# Side-chain replacements in a minibinder against a PRELI/MSF1 domain-containing protein

The target is a PRELI/MSF1 domain-containing protein from Aculeata.

Target sequence: MKESTETTILPYSWIAVCQAFFRRYPNPYATHVLSEDTLYRKVSGTSLFSTRIFRKRATVSLPSWAQKLVKNPQVLILEESVVDLGTKRLVSLTRNIDHKKLVVATETIEYIPSRDDPDKTLMTRRTSIRSPLDGLTGRMIERVCHARAIRNVKRKVQGFLYVLAQQNGKPPGKPGIAIG

Starting binder: MSEEERESEEEFERLLEEMREIFREKAKGMNPEEKKELKKKVRSVELVAYEENHPLFTEEEMRRLFG

Predicted complex (target, then binder):
């Protein structure tokens, strides 16, 4: 299993982040997200529980041998989230629910107000990659998927910041190819 | 391309090259049936690892190494 933790300060209030969280797709940094469906939503006390499913394009392009075998390479991603207004805490857990014979990628994200500035949000991302395949092949898959996940963290944050900027009446950054 | 992006791409390529070498070495001692099973594993890693025309092996290499 490969694991990592990443932290980011978002320059937006926790409430703004919670609003943008449910509207973060579509955005120009996540064109691989093909659809979003809410399966379950419940308000209980000061908490909002949500379950969503995303259909994502598995890769931008496939190797030639795979193109013959897979018509529409897609991955189903399950997201479970809780917004707790009482504690000012948003937590999401995402995982792929198909292709689990190859790899299971799990992502847990916590959003809380920053201790130093209540108009900013501390975002803590935990990534966990596990392959059920035995021996070295499974370890290779975990290393590759984890490396790819880490490379994508910055792009995912850029997409969220784009949505937050639009939501708060700020000019969005350059779509698609923004660096830095 | 930023320095961080370039370093990350270089690290990923080194990871892929390590994997290529491991598979090449494993194939050397295998009979045809074992190579057929190894080929499935190579395809599984390649499906996960594929990026921008960087396969683990070319189709010619796949035939030469694994049948």
């Amino acid at each position: 299993m490969k694991e990592s933790t990443e932290t980011t300060i978002l320059p937006y209030s926790w409430i703004a982040v919670c609003q943008a969280f449910f509207r973060r797709y579509p955005n120009p940094y996540a064109t691989h997200v093909l659809s979003e469906d809410t399966l379950y939503r419940k308000v209980s006390g000061t908490s909002l529980f949500s379950t969503r499913i995303f259909r994502k394009r598995a890769t931008v392009s496939l190797p030639s041998w795979a193109q013959k075998l897979v018509k529409n390479p897609q991955v189903l991603i399950l997201e479970e989230s809780v917004v707790d207004l009482g504690t000012k805490r948003l937590v999401s857990l995402t995982r792929n629910i198909d292709h689990k014979k190859l790899v299971v990628a799990t992502e847990t994200i916590e959003y809380i107000p920053s201790r130093d500035d209540p108009d900013k949000t501390l975002m803590t991302r935990r990534t966990s990659i596990r392959s059920p395949l035995d021996g070295l092949t499974g370890r290779m898959i975990e290393r590759v998927c984890h490396a790819r996940a880490i490379r994508n963290v910055k792009r995912k944050v850029q997409g969220f910041l784009y949505v937050l900027a639009q939501q708060n009446g700020k000019p969005p950054g350059k779509p698609g190819i923004a660096i830095g | 391309m930023s320095e961080e992006e370039r370093e990350s791409e270089e690290e990923f390529e080194r990871l892929l090259e390590e994997m290529r070498e491991i598979f090449r070495e494993k194939a050397k001692g295998m009979n045809p049936e074992e190579k057929k099973e190894l080929k499935k594993k190579v395809r599984s890693v390649e499906l996960v690892a594929y990026e921008e025309n960087h396969p683990l092996f070319t189709e010619e290499e796949m035939r030469r190494l694994f049948g």

All structures and binding outcomes here are computed predictions, and none has been measured.

## Ser8Ala and Phe23Tyr

In the binder's first helix, Ser8 grazes the target's Arg151 and Phe23 rests on its Met140. With Ser8Ala and Phe23Tyr, the predicted interaction loses strength against the running best, here the starting design. No reliable pose emerges. Tyrosine's hydroxyl may suit a greasy contact poorly, but either replacement could be responsible.

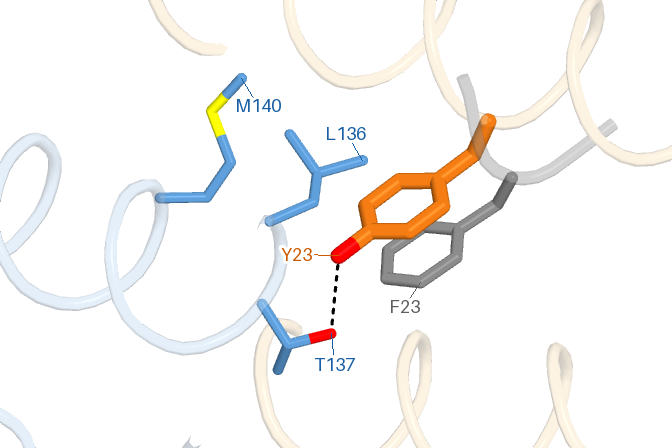
Phe23Tyr near the target's Leu136, Thr137 and Met140, with the old side chain gray, the new one orange and target residues blue. Only one of the repeated predictions is pictured each time, with dashes for its possible hydrogen bonds; the text counts only contacts that most of the models share.

## Ala49Leu

Ala49, in the second helix, sits against the target's Val144. The computed binding call for Ala49Leu is a loss. The pose is uncertain, leaving it unclear why a larger hydrophobic side chain fares poorly in this background.

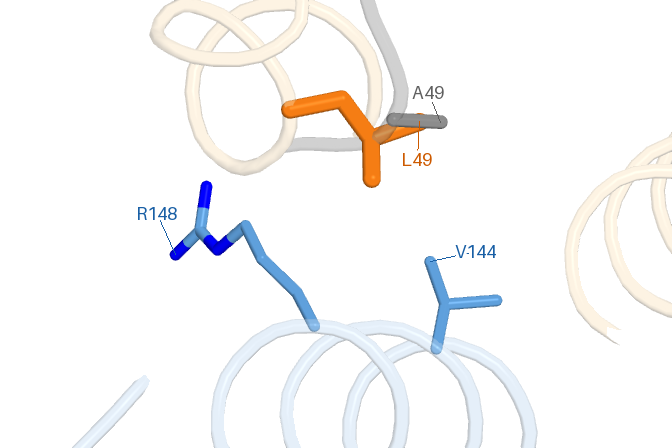
Ala49Leu beside the target's Val144 and Arg148.

## Glu46Trp

Glu46, in the second helix, leans on the target's Trp65 and hydrogen-bonds to it. Glu46Trp is flagged for a large predicted affinity loss. Without a dependable pose, one can only suspect that the bulky ring crowds Trp65.

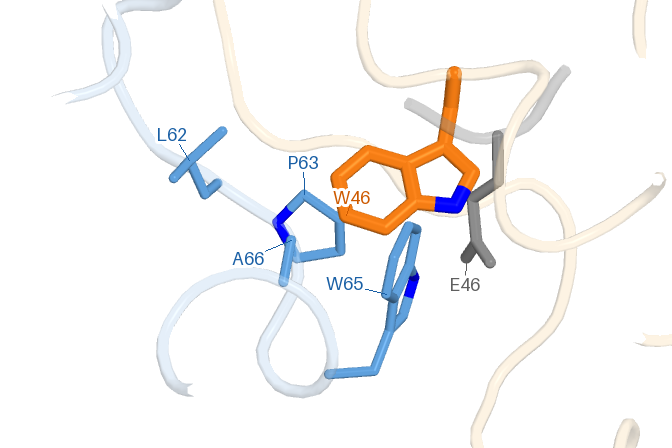
Glu46Trp, overlaid on the earlier design's pose, with the target's Leu62, Pro63, Trp65 and Ala66.

## Phe23Leu

This candidate changes only Phe23, which touches the target's Met140. In the modelled complex, Phe23Leu is an affinity-reducing change. Its placement is uncertain, but leucine may cover methionine less well than a flat aromatic ring does.

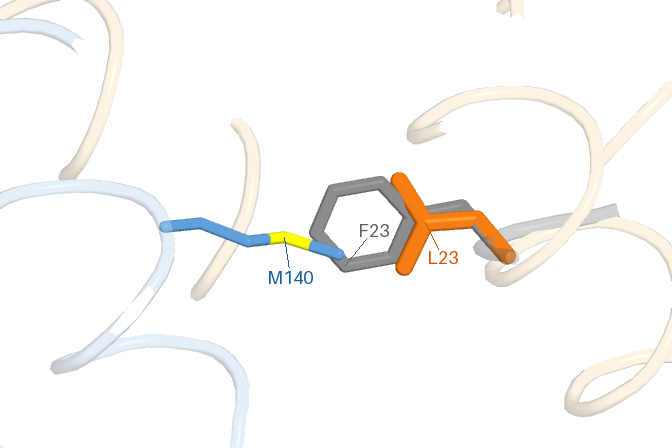
Phe23Leu, overlaid on the earlier design's pose, with the target's Met140.

## Phe23Leu and Glu59Asp

The same replacement opposite the target's Met140 is paired with Glu59Asp in the third helix, where Glu59 brushes the target's Ser64 and Trp65. Against the running best, predicted binding is much weaker, with no trustworthy pose. The loss exceeds that of Phe23Leu alone, suggesting that the shorter acid adds a cost.

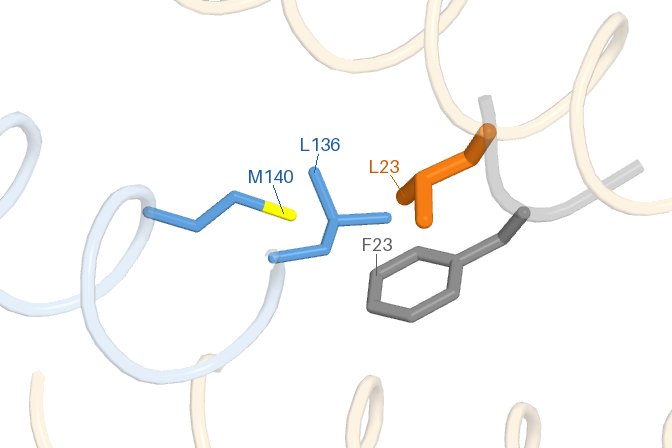
Phe23Leu near the target's Leu136 and Met140.

## Tyr50Ile and Glu51Leu

In the second helix, Tyr50 lies on the target's Ser61, Leu62 and Pro63 and makes a backbone hydrogen bond with its Arg148. Glu51 forms salt bridges with the target's Arg148 and Arg151. With Tyr50Ile and Glu51Leu, the predicted interaction loses strength. The pose is unresolved, and giving up either the ring or the charge could contribute.

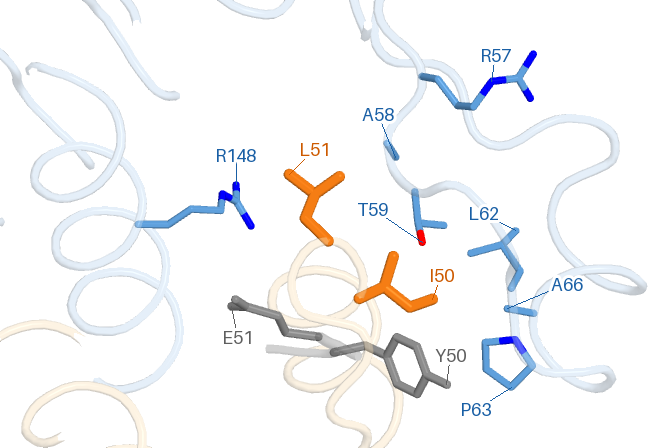
Tyr50Ile and Glu51Leu with the target's Ala58, Thr59, Leu62, Pro63 and Arg148 among the residues drawn.

## Ser44Arg

Ser44, in the second helix, only just reaches the target's Leu102 and Ile141. The computed binding call for Ser44Arg is a gain, making this the running best.

Arg44 packs against the target's Leu102 and Leu133, so its long hydrocarbon stem probably covers surface that serine cannot. The binder's Lys26 and Leu47 pick up the target's Leu136 and Val70, respectively. Some contacts go, including Glu46's hydrogen bond to the target's Trp65.

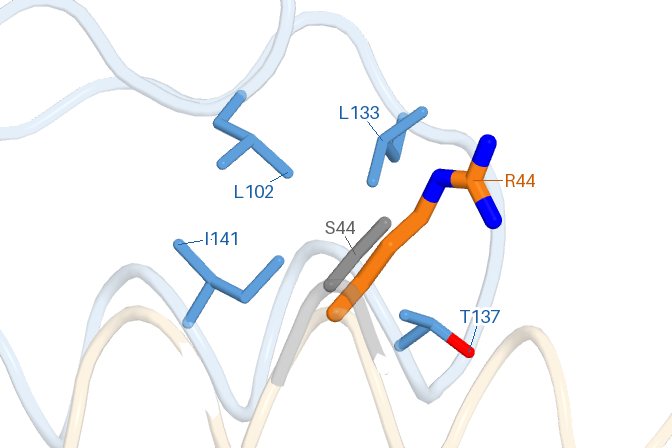
Ser44Arg with the target's Leu102, Leu133, Thr137 and Ile141.

## Met19Leu and Glu59Ser

Met19, in the first helix, touches the target's Met140 and Val144, while Glu59 now hydrogen-bonds to its Trp65. The flag on Met19Leu with Glu59Ser is a large predicted affinity loss. No firm pose results. Both side chains get shorter, and either may fall short of its partner.

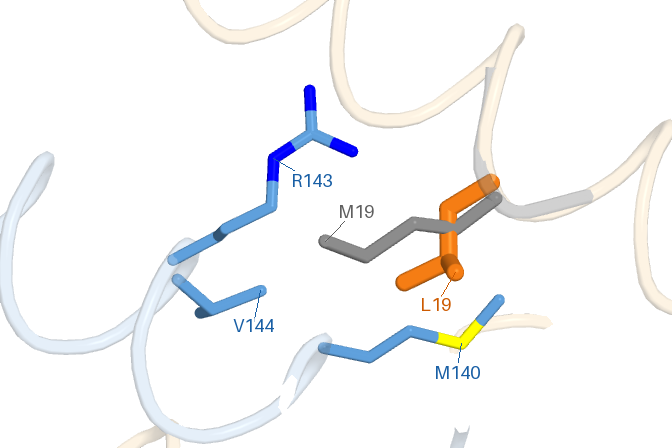
Met19Leu, overlaid on the earlier design's pose, with the target's Met140, Arg143 and Val144.

## Glu51Phe

Glu51 now touches the target's Ala58 and forms a salt bridge with its Arg148. In the modelled complex, Glu51Phe is affinity-reducing.

Phe51 reaches the target's Ala58 and Leu62, but the salt bridge disappears, as does a backbone hydrogen bond between the binder's Val48 and Arg148. In this background, the new packing apparently does not repay those losses.

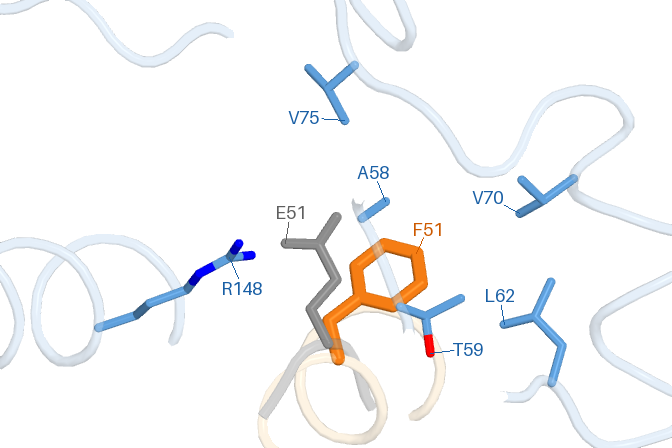
Glu51Phe with the target's Ala58, Thr59, Leu62, Val70, Val75 and Arg148.

## Phe12Ile and Glu18Tyr

In the first helix, Phe12 covers the target's Val144, Ala147 and Arg151, and Glu18 forms a salt bridge with its Arg143. Phe12Ile with Glu18Tyr is predicted to bind more weakly than the running best. The pose is doubtful, and the smaller hydrophobic surface or the missing charge could be at fault.

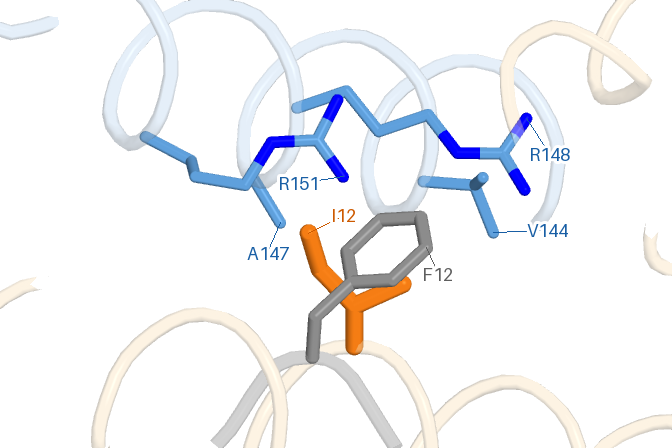
Phe12Ile with the target's Val144, Ala147, Arg148 and Arg151.

## Glu4Gln and Leu47Asn

Glu4, early in the first helix, forms a salt bridge with the target's Lys154. Leu47, in the second, nestles against the target's Trp65, Val70 and Leu102. With Glu4Gln and Leu47Asn, the predicted interaction loses much of its strength, and no clear pose remains. A polar amide among hydrophobic residues is a plausible cause, though the neutralized acid may also matter.

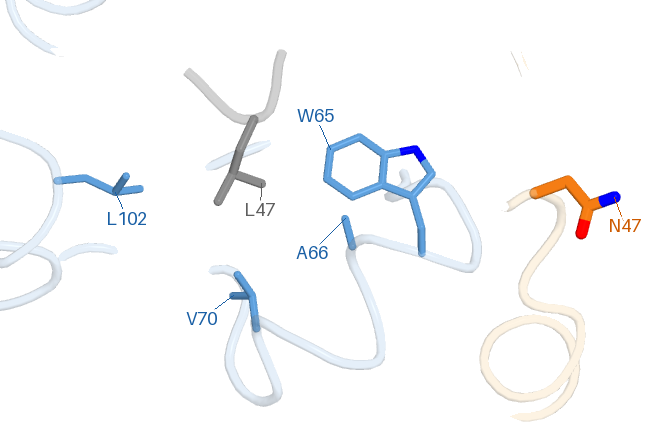
Leu47Asn, overlaid on the earlier design's pose, with the target's Trp65, Ala66, Val70 and Leu102.

## Leu15Met, Tyr50Arg and Glu51Phe

Leu15, in the first helix, touches the target's Arg143 and Val144. Tyr50 lies on the target's Leu62 and Pro63, and Glu51 contacts its Ala58 and Arg148. The computed binding call for Leu15Met, Tyr50Arg and Glu51Phe together is a gain, and all three enter the running best.

On the target, Met15 additionally reaches Ala147, Arg50 keeps Pro63, and Phe51 touches Ala58 and makes a backbone hydrogen bond with Thr59. Because Glu51Phe alone is unfavorable, the gain presumably depends on one or both companions.

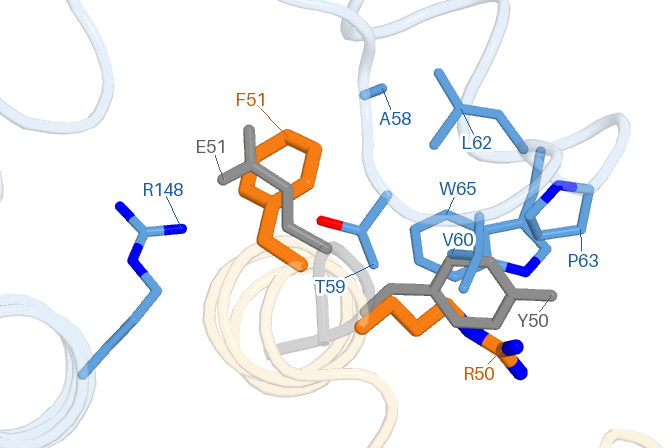
Glu51Phe and Tyr50Arg with the target's Ala58, Thr59, Val60, Leu62, Pro63, Trp65 and Arg148.

## Lys41Asn and Glu46Gln

In the second helix, Lys41 skims the target's Thr137 and Glu46 rests on its Trp65. Lys41Asn with Glu46Gln is flagged for a predicted affinity loss.

Asn41 settles against Thr137, while Gln46 retains little contact with Trp65 and the binder's Leu47 lets go of the target's Val70. That loosening may outweigh the binder's new contacts from Arg50 to the target's Ser61 and Leu62.

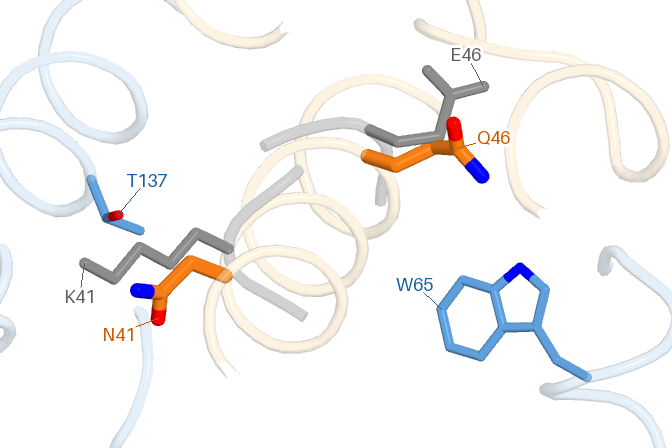
Lys41Asn and Glu46Gln with the target's Trp65 and Thr137.

## Glu46Gln and Glu52Phe

Glu46 rests on the target's Trp65, and Glu52, further along the helix, forms salt bridges with its Arg148 and Arg151. In the modelled complex, Glu46Gln with Glu52Phe is affinity-enhancing, and both carry forward.

Gln46 again only brushes Trp65. Phe52 packs on the target's Val144, Cys145 and Arg148, while the binder's Glu9 takes over a salt bridge to Arg148. Adding hydrophobic cover while keeping that charge paired may explain the gain, although neither replacement is tested alone.

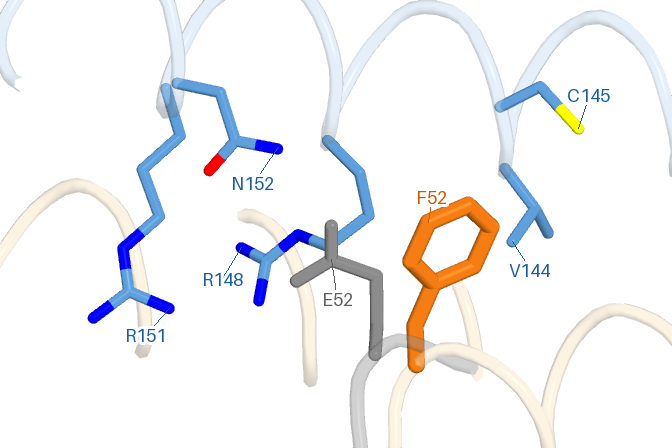
Glu52Phe with the target's Val144, Cys145, Arg148, Arg151 and Asn152.

## Lys41Asn

Lys41 still makes only glancing contact with the target's Thr137. Against the running best, Lys41Asn alone is predicted to bind much more weakly. Asn41 packs on Thr137 and other contacts hold, so the contacts do not explain the drop.

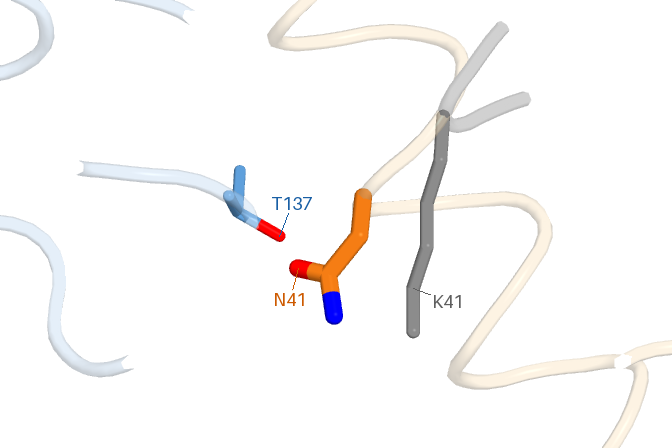
Lys41Asn beside the target's Thr137.

## Lys41Asn and His54Lys

Lys41 skims the target's Thr137, and His54, in a binder loop, grazes its Arg148. With Lys41Asn and His54Lys, the predicted interaction loses a great deal of strength.

Asn41 hydrogen-bonds to Thr137, but Lys54 finds no steady partner, and the binder's Glu9 and Phe12 lose Arg148. A positive charge near that arginine may be disruptive, yet Lys41Asn alone already brings a large loss.

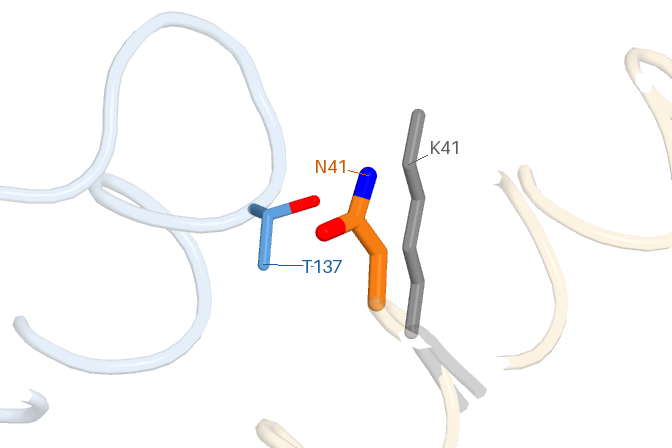
Lys41Asn next to the target's Thr137.

## Lys41Asn and Ala49Leu

Lys41 and Ala49 lightly touch the target's Thr137 and Val144, respectively. The computed binding call for Lys41Asn with Ala49Leu is a gain, and both are kept.

Asn41 packs on Thr137, and Leu49 on Val144, which the binder's Val48 releases. The binder's Leu47 gains the target's Trp65 and Leu69, and Arg50 hydrogen-bonds to its Ser61. Since Lys41Asn alone loses in this background, Leu49 appears to turn the result, perhaps by reseating the helix. Ala49Leu is unfavorable in the starting design, so its value seems to depend on the surrounding residues.

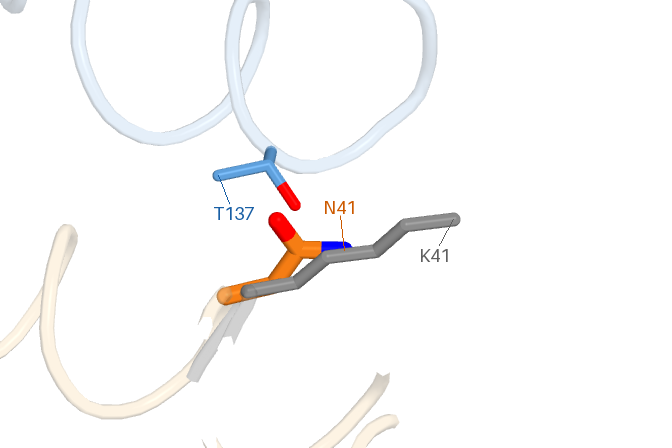
Lys41Asn against the target's Thr137.

## What the predictions favor

The last candidate is the best overall, with a confidently modelled interface and far stronger predicted binding than the start. It carries Leu15Met, Lys41Asn, Ser44Arg, Glu46Gln, Ala49Leu, Tyr50Arg, Glu51Phe and Glu52Phe.

Final binder: MSEEERESEEEFERMLEEMREIFREKAKGMNPEEKKELKKNVRRVQLVLRFFNHPLFTEEEMRRLFG

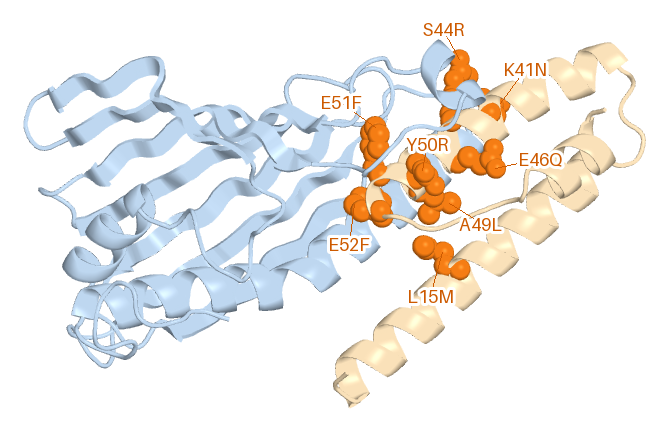
The final complex, with the target pale blue, the binder pale orange and side chains that differ from the start as orange spheres.

The predictions favor hydrophobic cover over the target's helical stretch from Met140 to Arg148, supplied by the binder's Phe12, Met15, Met19, Phe23, Leu49 and Phe52. They also favor a hydrophobic residue at binder position 47, facing the target's Trp65, Leu69, Val70 and Leu102, and a long side chain at 44 to reach its Leu102 and Leu133. In combination with other replacements, the binder's Arg50 and Phe51 suit the target loop from Ala58 to Pro63.

Around this core, the binder's Glu4, Glu9 and Glu18 pair with the target's Lys154, Arg148 and Arg151, and Arg143, while Glu59 hydrogen-bonds to its Trp65.

The predictions disfavor leucine at binder position 23 and tryptophan at 46. Less certainly, since the evidence comes from paired replacements, they disfavor a polar residue at 47 and shorter side chains at 12, 19 and 59. Asn41, Leu49 and Phe51 each lose as single replacements and succeed only in company, so they are best judged in the design that will carry them.